# Mutating a minibinder against a gamma-glutamylcyclotransferase family protein

The target, a gamma-glutamylcyclotransferase family protein from *Henriciella* sp.: MSTKTVKQDVPAARLYFAYGSNLKTEQLEKRVGPVEPVALARLDDYKLVFNRRGSYRPGGVASIKPYKASTVYGVVFKLGEEAFSKLDEIEDPAAYERVPLTVTTEDGKPLRCQTYVAFPQGYFPPSPAYLDIIREGAREHGLPPDYVRALGRRQVLQEAA

The starting minibinder, of 73 residues: MTLEEAVKFMFEIDNKRGVDLPEELKKMSKEQLVQFAKEFVEDFLDPEEDLGDLDVDEIPNEKIAEVIEKFIQ

Here is the predicted structure of the unmutated complex.
Amino acid sequence: MSTKTVKQDVPAARLYFAYGSNLKTEQLEKRVGPVEPVALARLDDYKLVFNRRGSYRPGGVASIKPYKASTVYGVVFKLGEEAFSKLDEIEDPAAYERVPLTVTTEDGKPLRCQTYVAFPQGYFPPSPAYLDIIREGAREHGLPPDYVRALGRRQVLQEAA
Amino acid sequence: MTLEEAVKFMFEIDNKRGVDLPEELKKMSKEQLVQFAKEFVEDFLDPEEDLGDLDVDEIPNEKIAEVIEKFIQ
């Protein structure tokens, strides 16, 4: 059966670190085809931020930035051959840049992968629905409960009058 | 930068981006404005280039609110 064990021979070009709504496996697979979660991981000295307005959804969209003593948790997925091409389109290259990074697996090992980082515009609280998708994905994979609770404390977009 | 400079920037940034954030901020309670300011500083400003020693988690909420009130009259 499938396992969360990191496969030593998977090239970094096929590994994607998800920290936002793509943590929800069903959503990711609808977008890019079959994926395999291969590791829970953290990105030390980074913060999860909402620093760009969504193009097609109300509120801000998730990104990450360097931030001392802060940690972003996520999942490394192994993707199929066409998946990054599909993600590049979905993440809109005017809004997000695909970048390499090294994350730390649960057992402390470094793992090179790729992720998407937004070009910042400001601070835009996420919609409640969008934040819920991130939290659902985080719970799906068993990310630390304190991290999921902290996500729930973020300010969300207020309903327009 | 100082807390006052960060809050001033917060009120100015959305005008440059074509978003009427000051109107939305006028609708917020003091507690909401304090949370907004903390998250603006932490999410948008660069810890290395912008913040210096500024740490909004170490500043009492009442002090943050006092600074904010200077800009919303």

The site consists mostly of target loops. It offers a packing surface from Pro120 to Pro125, including Tyr123, along with the basic side chains of Lys47, on a strand, and Arg154.

The binder approaches mainly through helix 3. Its Phe36 and Phe40 rest against target Tyr123, while its Glu39 and Asp43 form salt bridges. All structures and binding outcomes here come from computation, not measurement.

Each candidate is made from the template, the best design so far, and compared with it. Residues belong to the binder unless assigned to the target.

## Glutamate 39 to phenylalanine and valine 41 to alanine

These helix 3 mutations are predicted to diminish binding sharply. Glu39 forms a salt bridge with target Arg154 and hydrogen bonds to target Tyr123 and the Gln155 backbone, whereas Val41 only grazes target Lys65. The candidate cannot be placed reliably. Losing the carboxylate is a plausible cause, though neither mutation is tested alone.

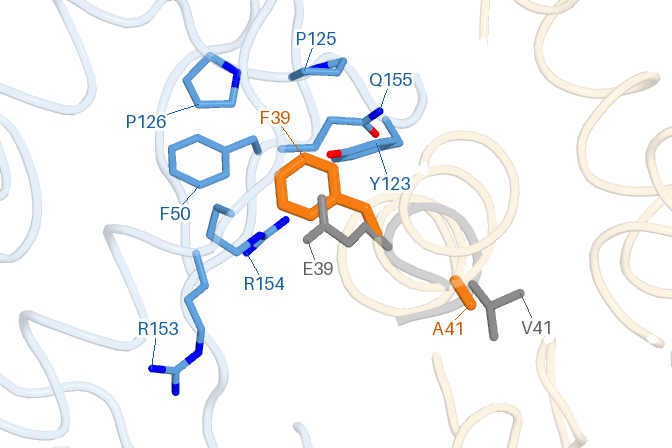
Glutamate 39 to phenylalanine and valine 41 to alanine, with old side chains gray, new ones orange, and target residues, including Tyr123 and Arg154, blue. These views use one predicted model apiece and draw its polar contacts as dashes; the text goes by what most predictions agree on, which may be fewer bonds.

## Glutamate 42 to arginine and phenylalanine 44 to leucine

By the score, this pair is far inferior, and its binding position is uncertain. In the template's helix 3, Glu42 lies against target Lys47 and Tyr67, and Phe44 covers target Pro120 through Gly122. Arginine may repel the lysine, and leucine may cover the loop less fully.

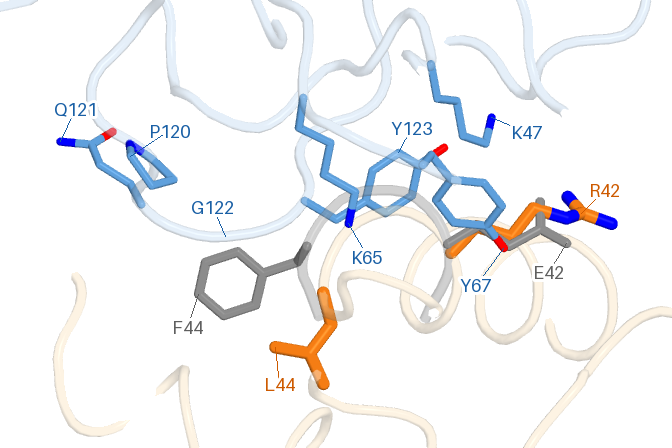
Glutamate 42 to arginine and phenylalanine 44 to leucine, with target Lys47 and Pro120.

## Glutamate 24 to aspartate and glutamate 48 to alanine

Together these mutations are predicted to destabilize the complex, and no dependable arrangement emerges. Neither Glu24, in helix 2, nor Glu48, in a loop, touches the target consistently, so contacts do not explain the loss.

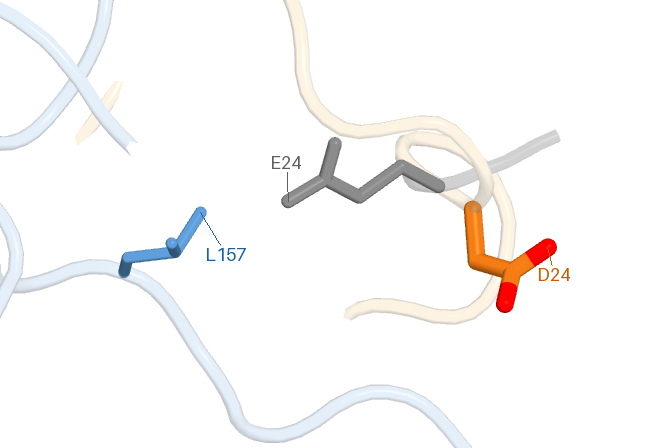
Glutamate 24 to aspartate, with target Leu157.

## Arginine 17 to asparagine, phenylalanine 40 to tyrosine and leucine 45 to phenylalanine

This combination is predicted to boost binding and becomes the template. In helix 1, Asn17 keeps arginine's hydrogen bond to the target Gln121 backbone, packs against target Phe124 instead of Gln121, and adds a bond from its own backbone to target Arg53.

In helix 3, Tyr40 retains contact with target Tyr123 and also reaches Gly122. Loop residue Phe45 preserves a backbone hydrogen bond to target Lys65, while Glu42 stops packing against target Lys47. Broader coverage of the target's loops may explain the gain, but no single mutation can be credited.

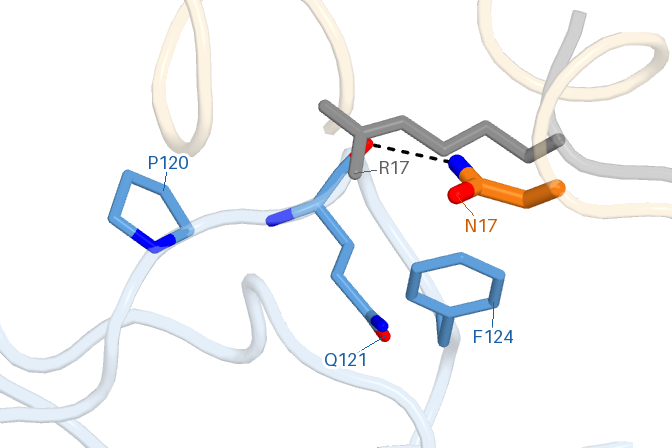
Arginine 17 to asparagine, with target Pro120, Gln121 and Phe124.

## Leucine 33 to arginine

The candidate is superior by the score, so Arg33 is carried forward. Neither side chain at this helix 3 position makes lasting contact with the target, leaving the gain unexplained by the interface.

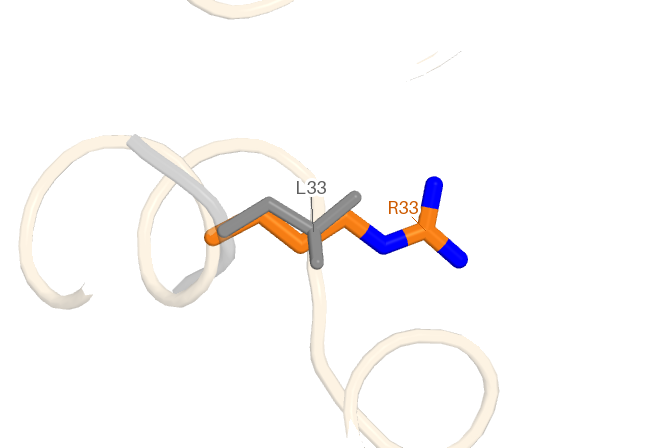
Leucine 33 to arginine, with no target residue close enough to draw.

## Aspartate 43 to valine

This mutation is predicted to destabilize the complex severely, leaving no reliable placement. From helix 3, Asp43 forms salt bridges with target Lys47 and Arg154, hydrogen bonds to the target Phe50 backbone, and nestles against target Val49 and Tyr123. Valine's side chain offers neither charge nor hydrogen bonding, which probably accounts for the loss.

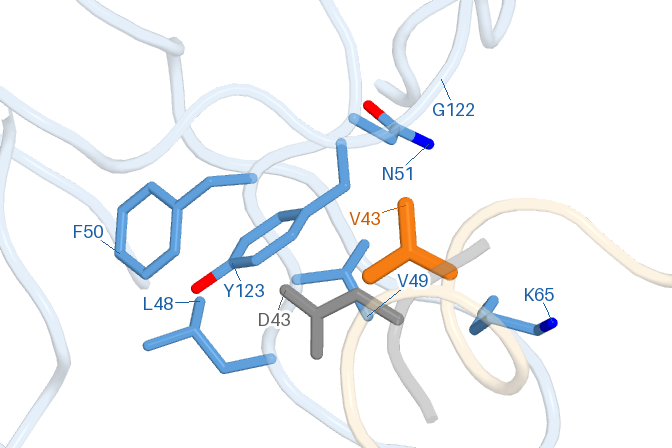
Aspartate 43 to valine, with target Val49, Phe50 and Tyr123.

## Isoleucine 13 to glutamine, glutamine 35 to asparagine and phenylalanine 36 to leucine

Predicted binding diminishes greatly, and the new contacts are uncertain. Ile13, in helix 1, only brushes the target. In helix 3, Gln35 hydrogen bonds to the target Arg153 backbone, and Phe36 meets target Tyr123 and Pro125. The shorter asparagine may not reach its partner, and leucine lacks a flat ring for packing.

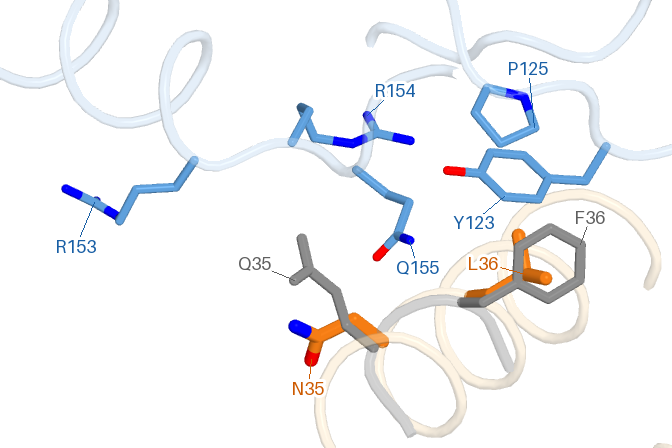
Glutamine 35 to asparagine and phenylalanine 36 to leucine, with target Tyr123, Pro125 and Arg153.

## Phenylalanine 44 to asparagine

Asparagine here is far inferior by the score, with no trustworthy bound arrangement. The mutation removes the ring lying across target Pro120, Gln121 and Gly122, suggesting that this stretch needs a broad, nonpolar partner.

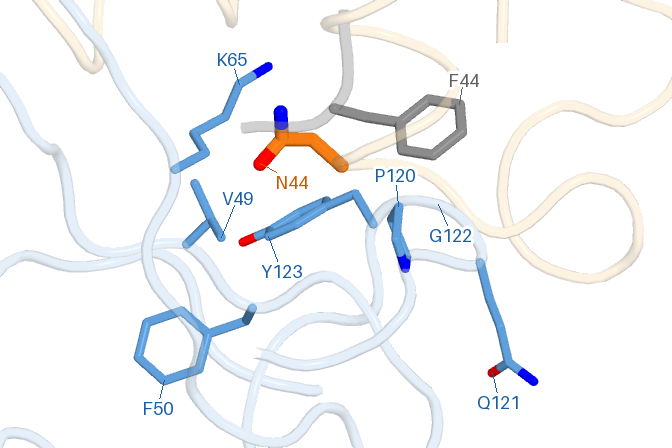
Phenylalanine 44 to asparagine, with target Pro120, Gln121 and Gly122.

## Tyrosine 40 to isoleucine, aspartate 43 to serine and phenylalanine 45 to methionine

These mutations are predicted to destabilize the complex greatly, and its geometry is unresolved. Serine cannot reproduce the salt bridges of Asp43, and isoleucine removes the ring beside target Gly122 and Tyr123. Position 45 bonds through its backbone, so its mutation may matter less.

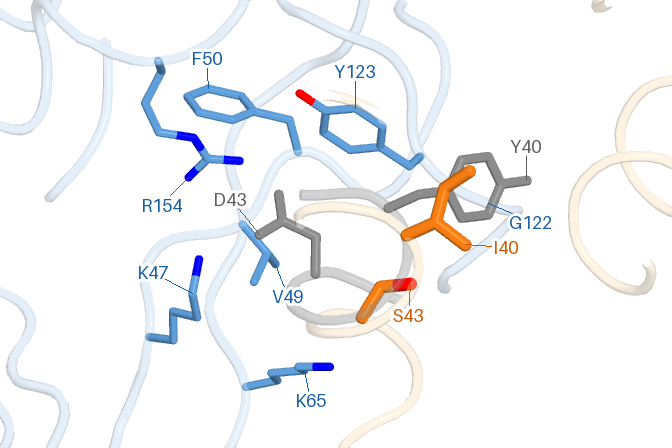
Tyrosine 40 to isoleucine and aspartate 43 to serine, with target Lys47, Tyr123 and Arg154.

## Isoleucine 13 to methionine and glutamine 35 to glutamate

The pair is predicted to diminish binding steeply, with no clear docking position. Unlike glutamine, charged glutamate cannot donate a side-chain hydrogen bond to the target Arg153 backbone. That may be the cause, although the mutation at peripheral position 13 could contribute.

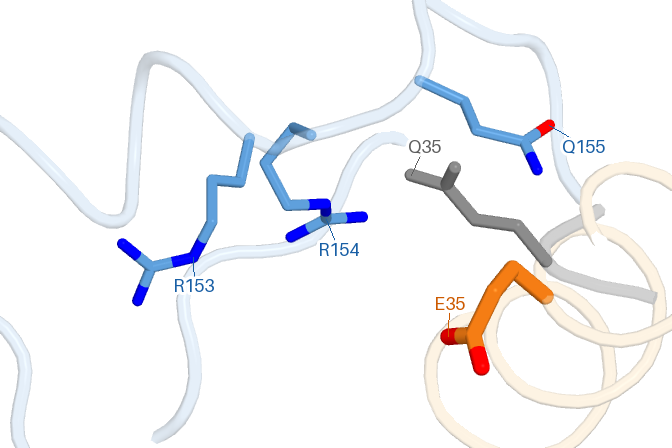
Glutamine 35 to glutamate, with target Arg153, Arg154 and Gln155.

## Phenylalanine 36 to histidine and phenylalanine 71 to tyrosine

These mutations are predicted to stabilize the complex, and both enter the template. His36 keeps the ring contacts with target Tyr123 and Pro125, and adds packing and a hydrogen bond with target Gln155. An aromatic yet polar side chain seems suited to this mixed surface. Position 71, in helix 4, has no persistent target contact before or after, but an indirect contribution remains possible.

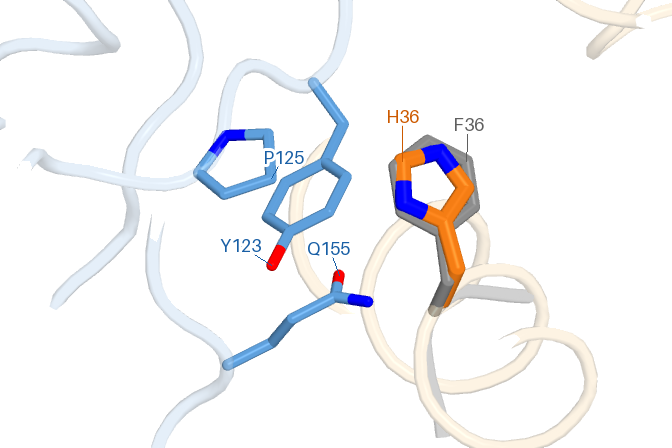
Phenylalanine 36 to histidine, with target Tyr123, Pro125 and Gln155.

## Asparagine 17 to serine and phenylalanine 44 to isoleucine

By the score, the candidate is greatly inferior. Ser17 still touches target Phe124 but loses the hydrogen bonds to target Arg53 and Gln121. Ile44 meets target Gly122 and Tyr123, giving up Pro120 and Gln121, and Tyr40 loses contact with target Gly122. A looser hold on this loop, through either mutation or both, is the likely cause.

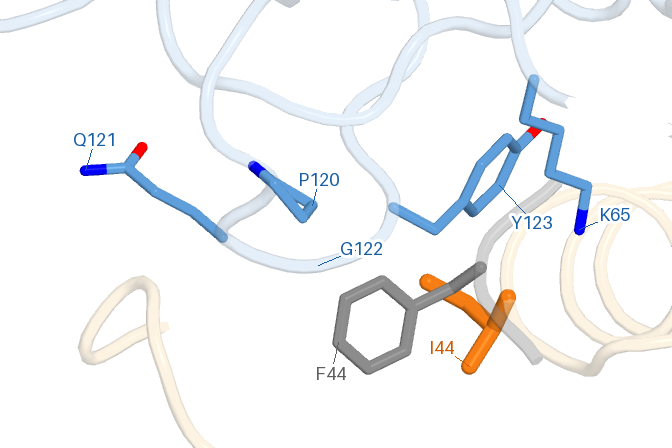
Phenylalanine 44 to isoleucine, with target Pro120 through Tyr123.

## Lysine 27 to leucine

This helix 2 mutation is predicted to diminish binding strongly. Neither lysine nor leucine engages the target steadily, so the contacts offer no explanation.

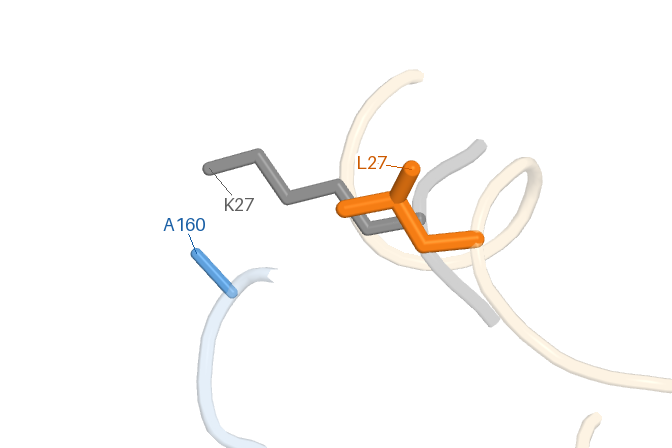
Lysine 27 to leucine, with target Ala160.

## Methionine 28 to valine and aspartate 43 to asparagine

A large destabilization is predicted, and the binder has no settled position. Asparagine has nearly the shape of aspartate but lacks the charge that pairs with target Lys47 and Arg154. Charge therefore seems important, although replacing Met28, a loop residue resting against target Gln158, may also cost something.

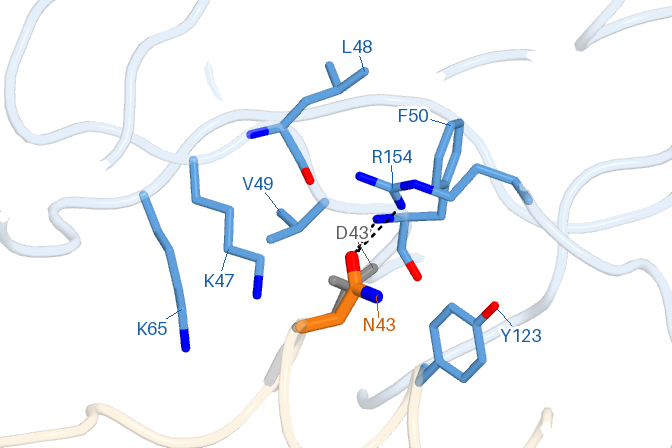
Aspartate 43 to asparagine, with target Lys47, Phe50 and Arg154.

## Asparagine 17 to threonine, histidine 36 to tyrosine and glutamate 42 to asparagine

This candidate is far inferior by the score and cannot be positioned with confidence. Threonine may disturb the hydrogen bonds of Asn17, and tyrosine may be too long to bond with target Gln155 as histidine does. Glu42 holds target Lys65 through its own backbone, so its side chain's role is less clear.

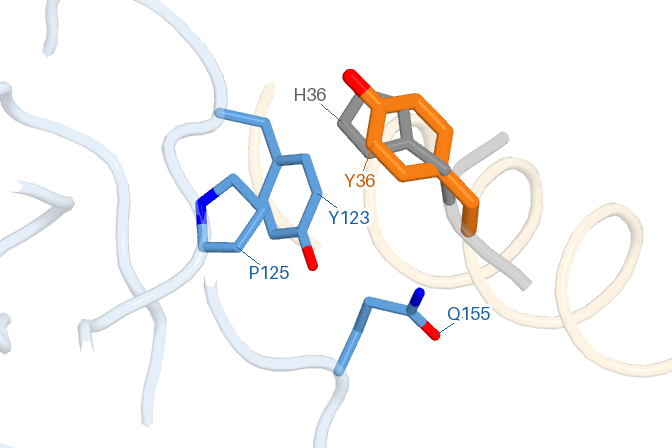
Histidine 36 to tyrosine, with target Tyr123, Pro125 and Gln155.

## Methionine 28 to histidine and aspartate 43 to leucine

Binding is predicted to diminish drastically, and the new interface is undefined. Leucine puts hydrocarbon where the template pairs an acid with target Lys47 and Arg154, probably repeating the difficulty with valine at 43. Any effect of His28 on the contact with target Gln158 cannot be separated out.

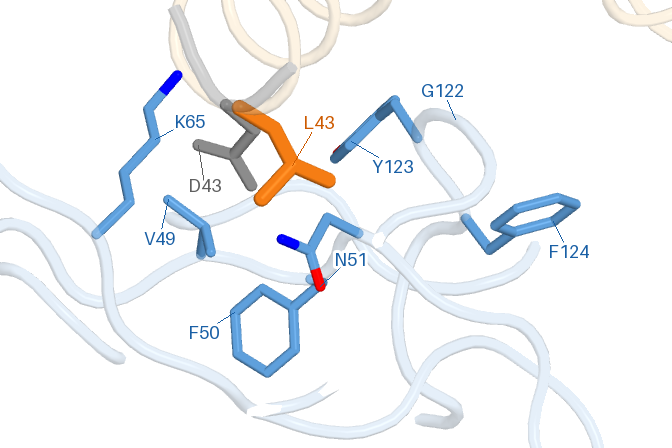
Aspartate 43 to leucine, with target Val49, Phe50 and Tyr123.

## Glutamine 32 to arginine, tyrosine 40 to histidine and glutamate 42 to leucine

These helix 3 mutations are predicted to destabilize the complex heavily, giving no credible placement. Arginine may disrupt the hydrogen bond from Gln32 to target Gln158, histidine may cover target Gly122 and Tyr123 less well, and leucine removes an acid near target lysines.

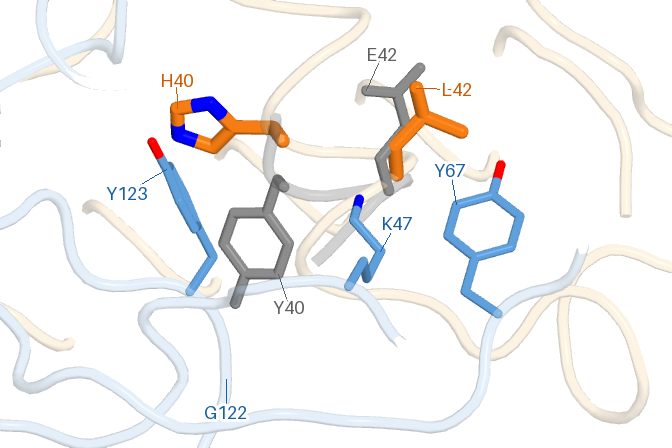
Tyrosine 40 to histidine and glutamate 42 to leucine, with target Lys47, Tyr67 and Tyr123.

## Aspartate 14 to phenylalanine, glutamate 39 to aspartate and glutamate 42 to lysine

The combination is far inferior by the score, and its contacts cannot be assigned. Asp39 keeps the charge but may fall short of target Tyr123 and Arg154, while Lys42 brings positive charge near target Lys65. Asp14, in helix 1, only skims target Tyr123, though a bulky replacement could also interfere.

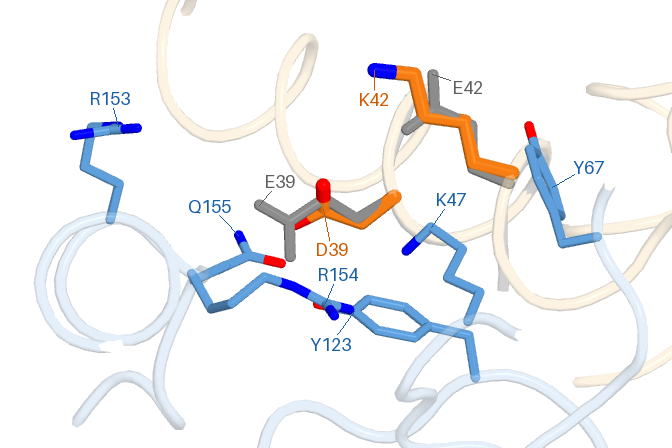
Glutamate 39 to aspartate and glutamate 42 to lysine, with target Lys47, Tyr123 and Arg154.

## The final design and what the target wants

The best design overall is the last template: MTLEEAVKFMFEIDNKNGVDLPEELKKMSKEQRVQHAKEYVEDFFDPEEDLGDLDVDEIPNEKIAEVIEKYIQ

It carries Asn17, Arg33, His36, Tyr40, Phe45 and Tyr71. It is far superior to the start by the score, and its interface is predicted with confidence.

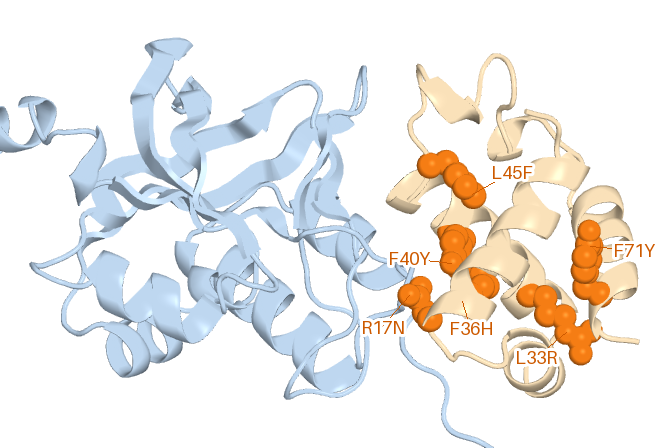
The final complex, with the target pale blue, the binder pale orange and mutated side chains as orange spheres.

The predictions favor a helix that combines acids with rings. Single mutations give the clearest support to Asp43, which pairs with target Lys47 and Arg154, and Phe44, which covers target Pro120 through Gly122.

Combined mutations suggest, less directly, a long acid at 39, tyrosine at 40 and histidine at 36 around target Tyr123. They also favor the amides Asn17, Gln32 and Gln35 for hydrogen bonding, and keeping Glu42.

The predictions argue against neutral residues at 43 and nonaromatic ones at 44 and, more tentatively, against positive charge at 42 or shorter side chains at 35 and 39. Positions without steady target contact also need care, since the predictions prefer Lys27 and Arg33 to leucine at either place.